Side-chain changes in an antibody against the exodeoxyribonuclease 7 small subunit

The starting design was an antibody Fv modelled against a largely helical surface of the exodeoxyribonuclease 7 small subunit from Lentisphaerota, or possibly one domain of it.

Target: MAEKEMSFEKALERLEAIVNTMENKKLPLDDMIKNYEEGKKLTDFCSKKLTDFEKKIEILVKETDKGPVWSEFKNN

Starting design: VH: EVQLQESGAELMKPGASVKISCKATGYPFVNEYFEWIKQRPGHSLEWIGEINSSNGKTYYNEKVKGKVTFTADASSNTAYMQLSSLTSEDSAVYYCARDQLGLDYWGQGTTLTVSS VL: DIELTQSPATLSVTPGDSVSLSCRASQSVDDFLHWYQQKSHESPRLLIKYADLLDSGIPSRFSGSGSGTDFTLSINSVETEDFGVYFCQQVYSTDFTFGGGTKLDIK

Folding the sequences together gives this model.
């Protein structure tokens, strides 16, 4: 049985809810701080999942002797 | 301030169904996730699952699928948990809680007793 | 499911003592671990979030540490109001789990 993690999709759903709350509601300072802290934790989680995915792609590319497709994305 | 008020204690017979409510008050916009926790006497806490009160999305502990159903009424900030086909194993205190960097606000608990 | 093993099961101390409570996870949960206190006939209260962040209003004598699989809740100079049961919770997996608890008793 595969180990279960909070899914990337579930983390994104929670991030969306946090952002919506912070943009569209007036909250007491303590609640705003809580939302910011949770958002930071979930962002770090999502970034780690993306980094792990990038590492898996790099390994596959090295095994096939082909370059990554993503090099075409730039700040435009 | 956030307050979570649960419905009152329930005494039920085996095979019945029960619906427990959890109403959030204190200000109109609270964390949209309501968590449900079971605690049998002398036992640890057991996470049952969660519901987003705004869109009705649910996540259930795999061990309770088919036993429990969550619903929510966003206009009243009230979440509901229905337990079906009750047995003595369902006798416990049931908490609802808000999840924002942990379960930072808890209801007072609803005691469910299932006996013949 | 990720199992959380708390030790010791019971800890008897005199007010003023300093204590450490252990929570060990069956696999890494990074720092996605929370600590709760539950006194008799009360709802649990959040103490520590994400291993080492004190929740609002929690006395500074409480602290948390650890990451991965080994976590510690420390109470510096236990007060009479601190007696009760302490639970850890992991929120790394989709199915959240709690430890079995550590009872902190007076003696």
């Amino acid at each position: 049985m595969a180990e279960k993690e909070m899914s990337f999709e579930k983390a994104l759903e929670r991030l969306e809810a946090i952002v919506n709350t912070m943009e569209n509601k007036k909250l007491p300072l303590d609640d705003m701080i809580k939302n910011y802290e949770e958002g930071k934790k979930l962002t770090d989680f999502c970034s780690k999942k993306l980094t792990d995915f990038e590492k898996k792609i790099e390994i596959l590319v090295k095994e096939t002797d082909k370059g990554p497709v993503w090099s075409e994305f730039k700040n435009n | 301030e956030v307050q979570l008020q649960e419905s009152g204690a329930e005494l039920m017979k085996p095979g019945a169904s029960v619906k427990i409510s959890c109403k959030a008050t204190g200000y109109p916009f609270v964390n949209e996730y309501f968590e449900w926790i079971k605690q049998r006497p002398g036992h640890s806490l057991e996470w049952i699952g969660e519901i987003n009160s705004s869109n009705g999305k649910t996540y259930y502990n795999e061990k309770v699928k088919g036993k429990v159903t969550f619903t929510a009424d966003a206009s009243s900030n009230t979440a509901y948990m229905q337990l079906s086909s009750l047995t003595s194993e369902d006798s416990a205190v049931y908490y609802c809680a808000r999840d924002q960097l942990g379960l930072d606000y808890w209801g007072q608990g609803t005691t469910l007793t299932v006996s013949s | 499911d990720i199992e959380l093993t708390q030790s010791p099961a019971t800890l008897s101390v005199t007010p003023g003592d300093s204590v450490s409570l252990s929570c060990r996870a069956s696999q890494s949960v990074d720092d996605f671990l929370h600590w709760y206190q539950q006194k008799s006939h009360e709802s649990p209260r959040l103490l520590i979030k994400y291993a080492d962040l004190l929740d609002s209003g929690i006395p500074s004598r409480f602290s948390g540490s650890g990451s991965g699989t080994d976590f510690t809740l420390s109470i510096n100079s236990v007060e009479t109001e601190d007696f009760g049961v302490y639970f850890c919770q992991q929120v790394y997996s989709t199915d959240f789990t709690f430890g079995g608890g550590t009872k902190l008793d007076i003696k």

Every structure and outcome here was computed, and none was confirmed by experiment. Numbering runs sequentially along each chain. Binder residues are marked VH or VL, and unmarked residues belong to the target.

VH E35, VH E50 and VH D99 surrounded R14 with negative charge, while VH K57 and VH Y59 held E13. In the third heavy-chain loop, VH L101 lay against E37 and E38, and VH D104 paired with K34. VL D30 and VL D31 formed salt bridges with K48 and K41, VL F32 and VL Y92 met F45, and the third light-chain loop ran beside the target's N-terminal loop. This was the first working design.

Applied to the working design, VH Y33->F with VH E50->D was predicted to be binding-neutral. The phenylalanine extended the ring's contacts from R14 to E13 and A17, and the shorter acid kept its salt bridges with K10 and R14. VH K57 and VH Y59 lost their bonds to E13, perhaps offsetting the added packing.

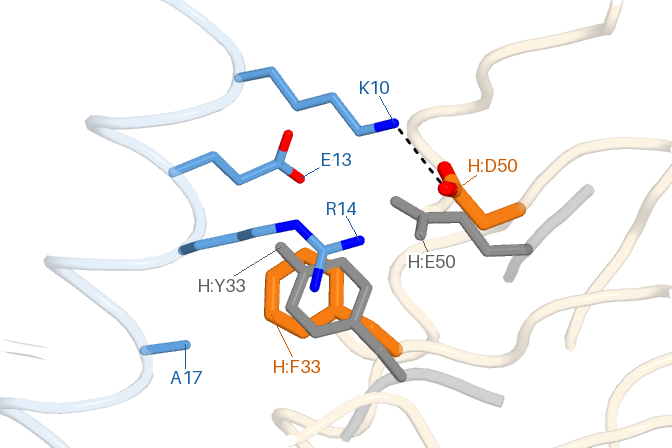
VH Y33->F and VH E50->D near K10, E13, R14 and A17, with old side chains gray, new ones orange and target residues blue. Only one of the repeated predictions is pictured each time, with dashes for its possible hydrogen bonds; the text counts only contacts that most of the models share.

The next candidate combined VL Y50->P and VL D95->I, and the computed verdict was neutral. Proline lay against K41 as tyrosine had, suggesting that this contact did not require an aromatic ring. VL position 95 made no lasting contact in either form.

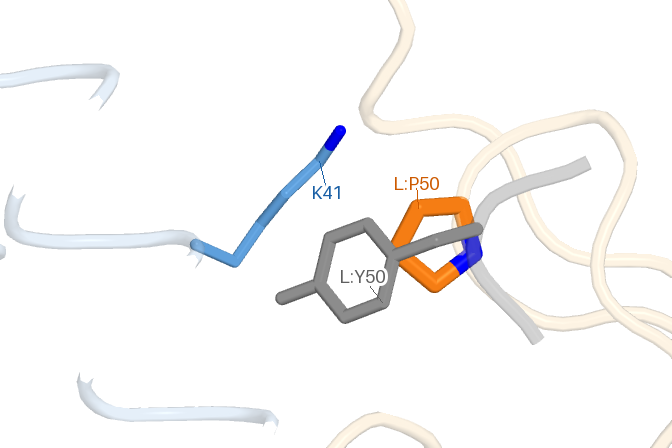
VL Y50->P beside K41.

Following VH Y33->F, VH K57->L, VH Y105->F and VL S93->D, the complex showed essentially unchanged predicted binding. VH F33 touched E13 as well as R14, and leucine replaced the salt bridge to E13 with simple packing. VH position 105 lost only a glancing contact with K34, and VL D93 stayed against K4 without forming a salt bridge.

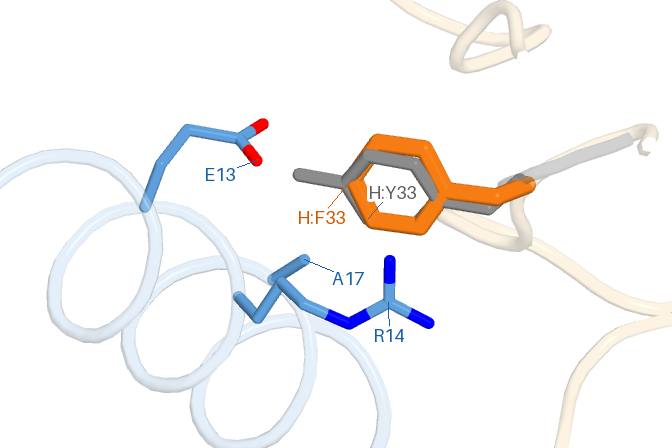
VH Y33->F with E13, R14 and A17.

Predicted binding strength for VL Y92->F seemed level with the working design. The ring exchanged contact with F45 for K4 while staying against E5. Its hydrogen bond to M6 survived, as one might expect of a bond between backbones, so the hydroxyl appeared dispensable.

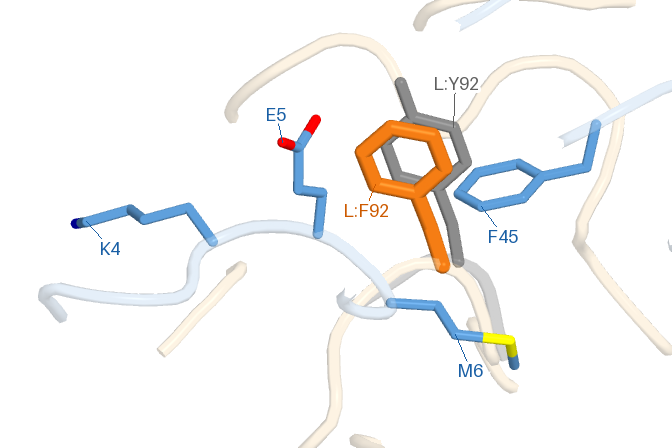
VL Y92->F among K4, E5, M6 and F45.

VH D99->T was binding-neutral in the model. Threonine gave up the salt bridge to R14, and VH E35 lost its own. However, VH Q100 now hydrogen-bonded to R14 and VH L101 reached I18 and the side of E38, which may have compensated.

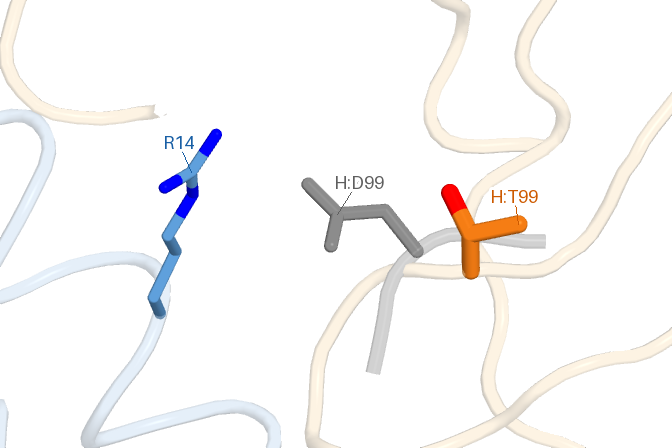
VH D99->T near R14.

For VH Y33->F, VL F32->T, VL Y92->V and VL F96->Y together, the prediction was neutral. Threonine no longer reached F45, but valine still did, and its backbone bonded to S7. The new hydroxyl of VL Y96 bonded to K10, and VH F33 again spread over E13, R14 and A17. Against these gains, the salt bridges of VH D99 and VL D30 disappeared.

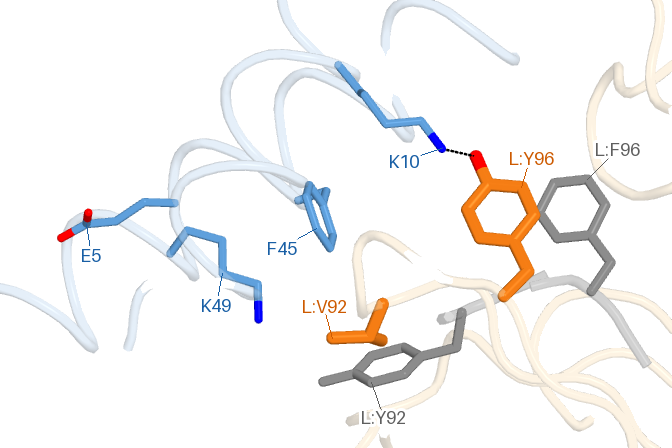
VL Y92->V and VL F96->Y with E5, K10, F45 and K49.

After VH D99->Q and VL Y92->A, predicted binding was impaired. The model could not place the binder reliably, so no new contacts could be read. Removing a charge at R14 and a ring at E5 and F45 may have been too much at once, although each position had tolerated other replacements.

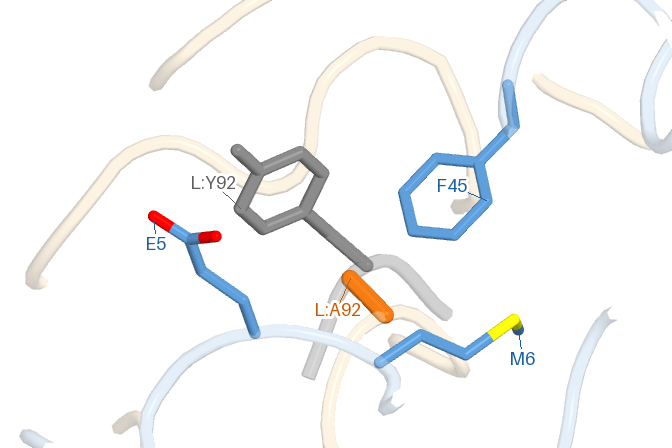
VL Y92->A beside E5, M6 and F45.

A candidate with VH Y33->G, VH L101->F, VL L53->G and VL S93->G was expected to bind about as strongly as the working design. VH G33 left R14, which also lost its salt bridges with VH E35 and VH E50. VH F101 stayed on E37 and E38, adding a backbone hydrogen bond to E38. VL G93 left K4 and only grazed E3 and S7, while VL position 53 remained out of contact. The contacts did not explain why these losses cost so little.

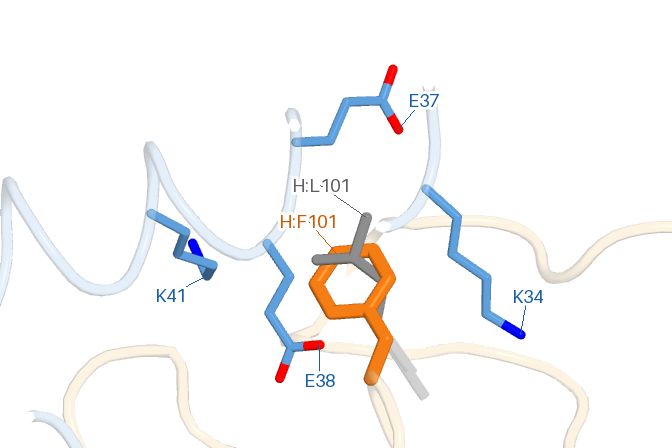
VH L101->F with K34, E37, E38 and K41.

Applied alone, VL D95->Q was predicted to be binding-neutral. Aspartate had no lasting partner and glutamine merely brushed E3, consistent with a position at the edge of the interface.

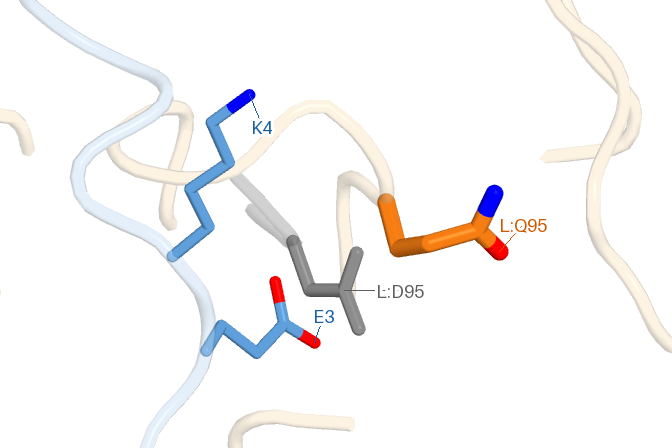
VL D95->Q near E3 and K4.

For VH D99->N with VL F32->L, the computed verdict was a loss. The pair removed a charge facing R14 and a ring facing F45, and no dependable binding arrangement emerged. Both features had been absent from neutral candidates, so the cause remained unclear.

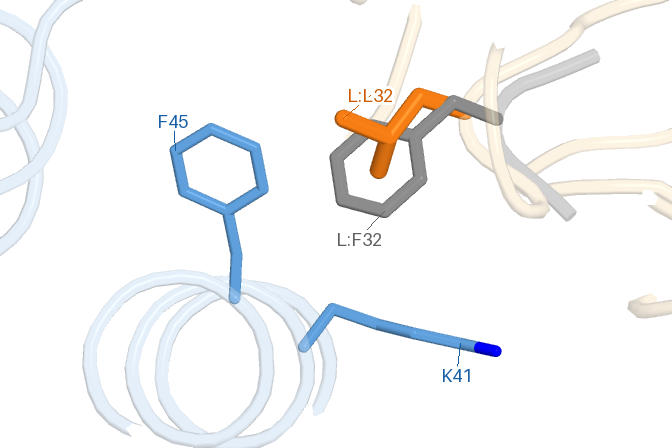
VL F32->L beside K41 and F45.

Following VH Y33->F and VL T94->D, the complex showed improved predicted binding. Threonine had only rested on M6. Aspartate also packed against S7 and K10, hydrogen-bonded to the side chain and backbone of S7, and bonded to K10 through its own backbone. A short acid often suits such a site, where a loop enters a helix and backbone donors are exposed. VH F33 touched E13 and R14, and VH N52 and VH N55 gained bonds to E13, although VL D30 lost K48. Neither change was tested alone, and both entered the working design.

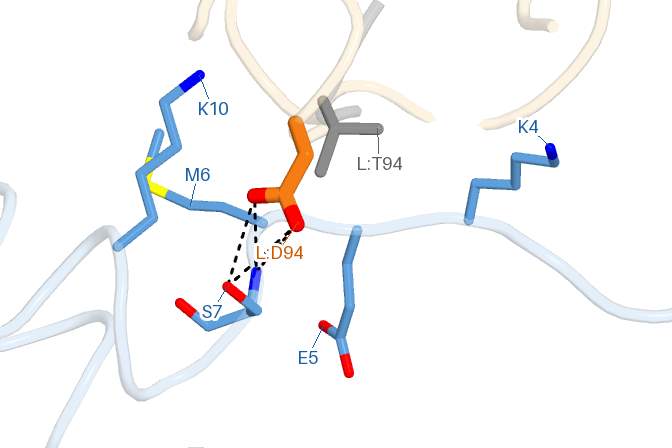
VL T94->D with K4, E5, M6, S7 and K10.

Predicted binding strength for VH D99->N with VH D104->E seemed level with this new working design. Asparagine only grazed R14, while the longer glutamate preserved the salt bridge to K34. The charge at VH position 99 again looked optional.

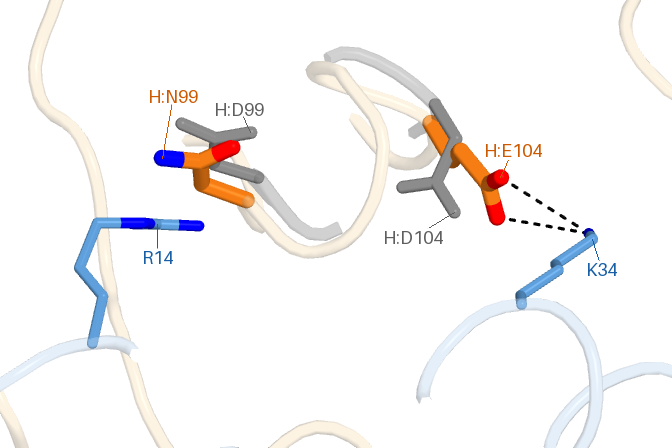
VH D99->N and VH D104->E with R14 and K34.

VH Y59->G was computed to be binding-neutral. It removed packing on K10 and E13 and a hydrogen bond to E13, and VH N55 lost its bond there too. Those contacts apparently contributed little.

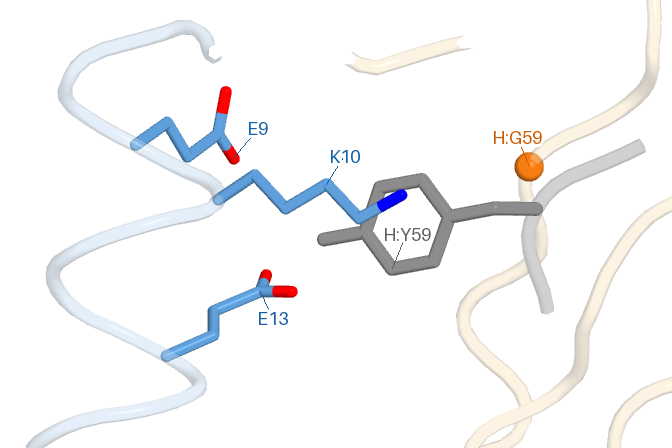
VH Y59->G near E9, K10 and E13.

For VH G102->L, the predicted verdict was a large gain. Glycine had made no lasting contact, whereas leucine packed against K34. Lysine has a long hydrocarbon stem beneath its charge, and covering it with a nonpolar side chain plausibly helped. VH Q100 also gained packing and hydrogen bonds at R14, while VH F33 and VH E35 lost their contacts there and VH N55 lost its bond to E13. This single change was carried forward.

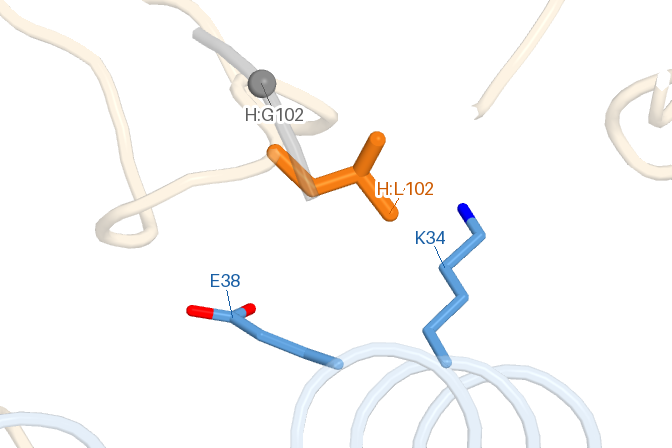
VH G102->L beside K34 and E38.

After VH N55->H, VH L102->R, VL Q27->N and VL D94->Q, the modelled complex showed impaired binding. Arginine still touched K34 and added a salt bridge to E38, but it also brought positive charge beside a lysine. VL Q94 kept bonds involving the backbone yet lost the one to the S7 side chain, along with packing on M6 and K10. The shorter VL N27 no longer reached K4, and VH H55 grazed E13 as before. No single change could be blamed.

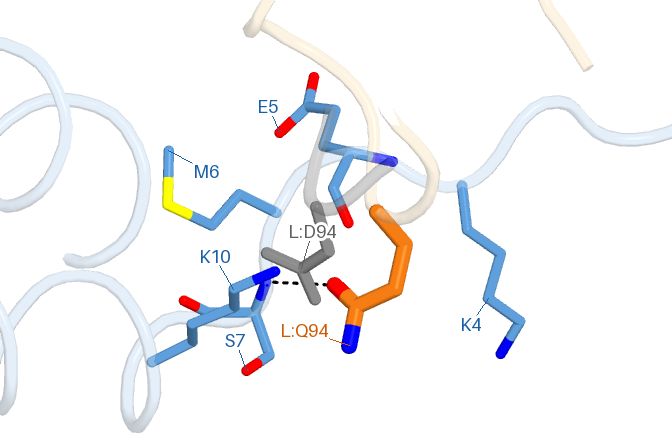
VL D94->Q with K4, E5, M6, S7 and K10.

Predicted binding strength for VH E32->Y was lower than for the working design. Glutamate had formed a salt bridge with K25, whereas tyrosine packed on T21, as did neighbouring VH N31. VH Q100 lost hydrogen bonds to R14, and VH F33 shifted from A17 to R14. In this setting, the new packing seemingly did not repay the lost polar contacts.

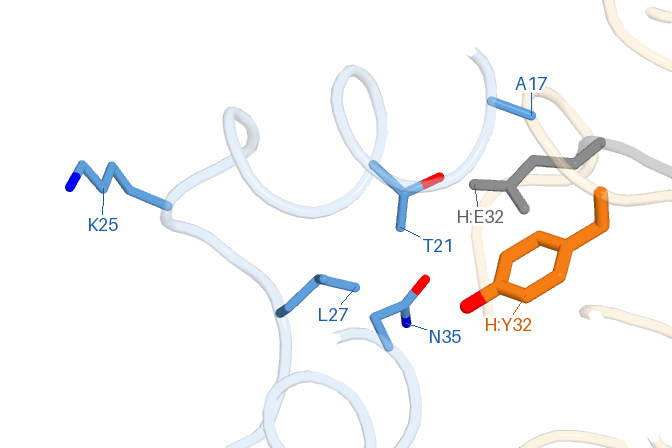
VH E32->Y among A17, T21, K25, L27 and N35.

Applied together, VH E32->Y, VH E50->D, VL Y50->F and VL F96->W were predicted to favor binding. Tyrosine again traded K25 for T21, but this time also hydrogen-bonded to N35. VH D50 kept the salt bridge to R14 and released K10. VL F50 spread from K41 onto E37 and E38, and the larger VL W96 packed on R14, which phenylalanine had only brushed, while VH Q100 gave up contacts there. Since VH E32->Y alone had been unfavorable, the gain presumably depended on its companions. All four were kept.

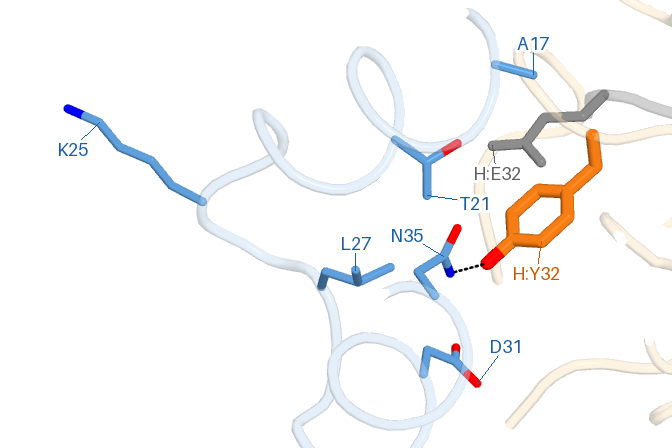
VH E32->Y with A17, T21, K25, L27, D31 and N35.

That candidate was the best overall, with a confidently modelled interface and far better predicted binding than the start. It carried VH E32->Y, VH Y33->F, VH E50->D, VH G102->L, VL Y50->F, VL T94->D and VL F96->W.

Final design: VH: EVQLQESGAELMKPGASVKISCKATGYPFVNYFFEWIKQRPGHSLEWIGDINSSNGKTYYNEKVKGKVTFTADASSNTAYMQLSSLTSEDSAVYYCARDQLLLDYWGQGTTLTVSS VL: DIELTQSPATLSVTPGDSVSLSCRASQSVDDFLHWYQQKSHESPRLLIKFADLLDSGIPSRFSGSGSGTDFTLSINSVETEDFGVYFCQQVYSDDWTFGGGTKLDIK

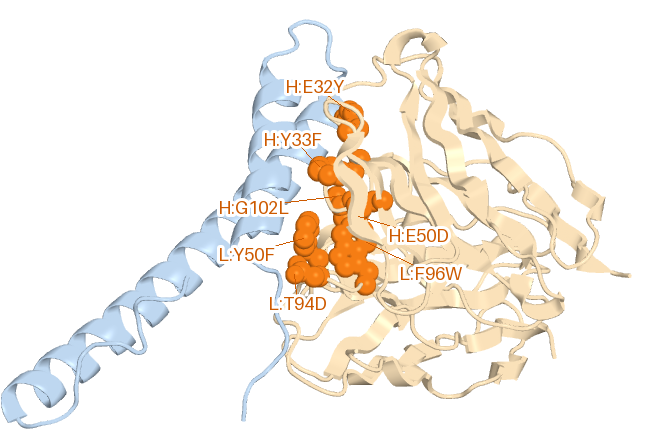
The whole final complex, with the target pale blue, the binder pale orange and side chains that differ from the start shown as orange spheres.

For this target, the predictions favored covering the stems of charged helix residues while keeping polar partners nearby. The clearest preference was leucine at VH 102 against K34, beside VH Q100 and VH L101 around E38 and an acid at VH 104. Supported only in combination were aspartate at VL 94 for S7 and K10, phenylalanine at VH 33 over E13, R14 and A17, phenylalanine at VL 50 over E37, E38 and K41, and tryptophan at VL 96 with aspartate at VH 50 for R14. VH 59 and VL 95 appeared to matter little.

The predictions argued against introducing VH Y32 alone, and against the combination that replaced both VH L102 and VL D94 with long polar side chains. They also urged caution in removing the acid at VH 99 while shrinking a ring that faces F45, at VL 32 or VL 92.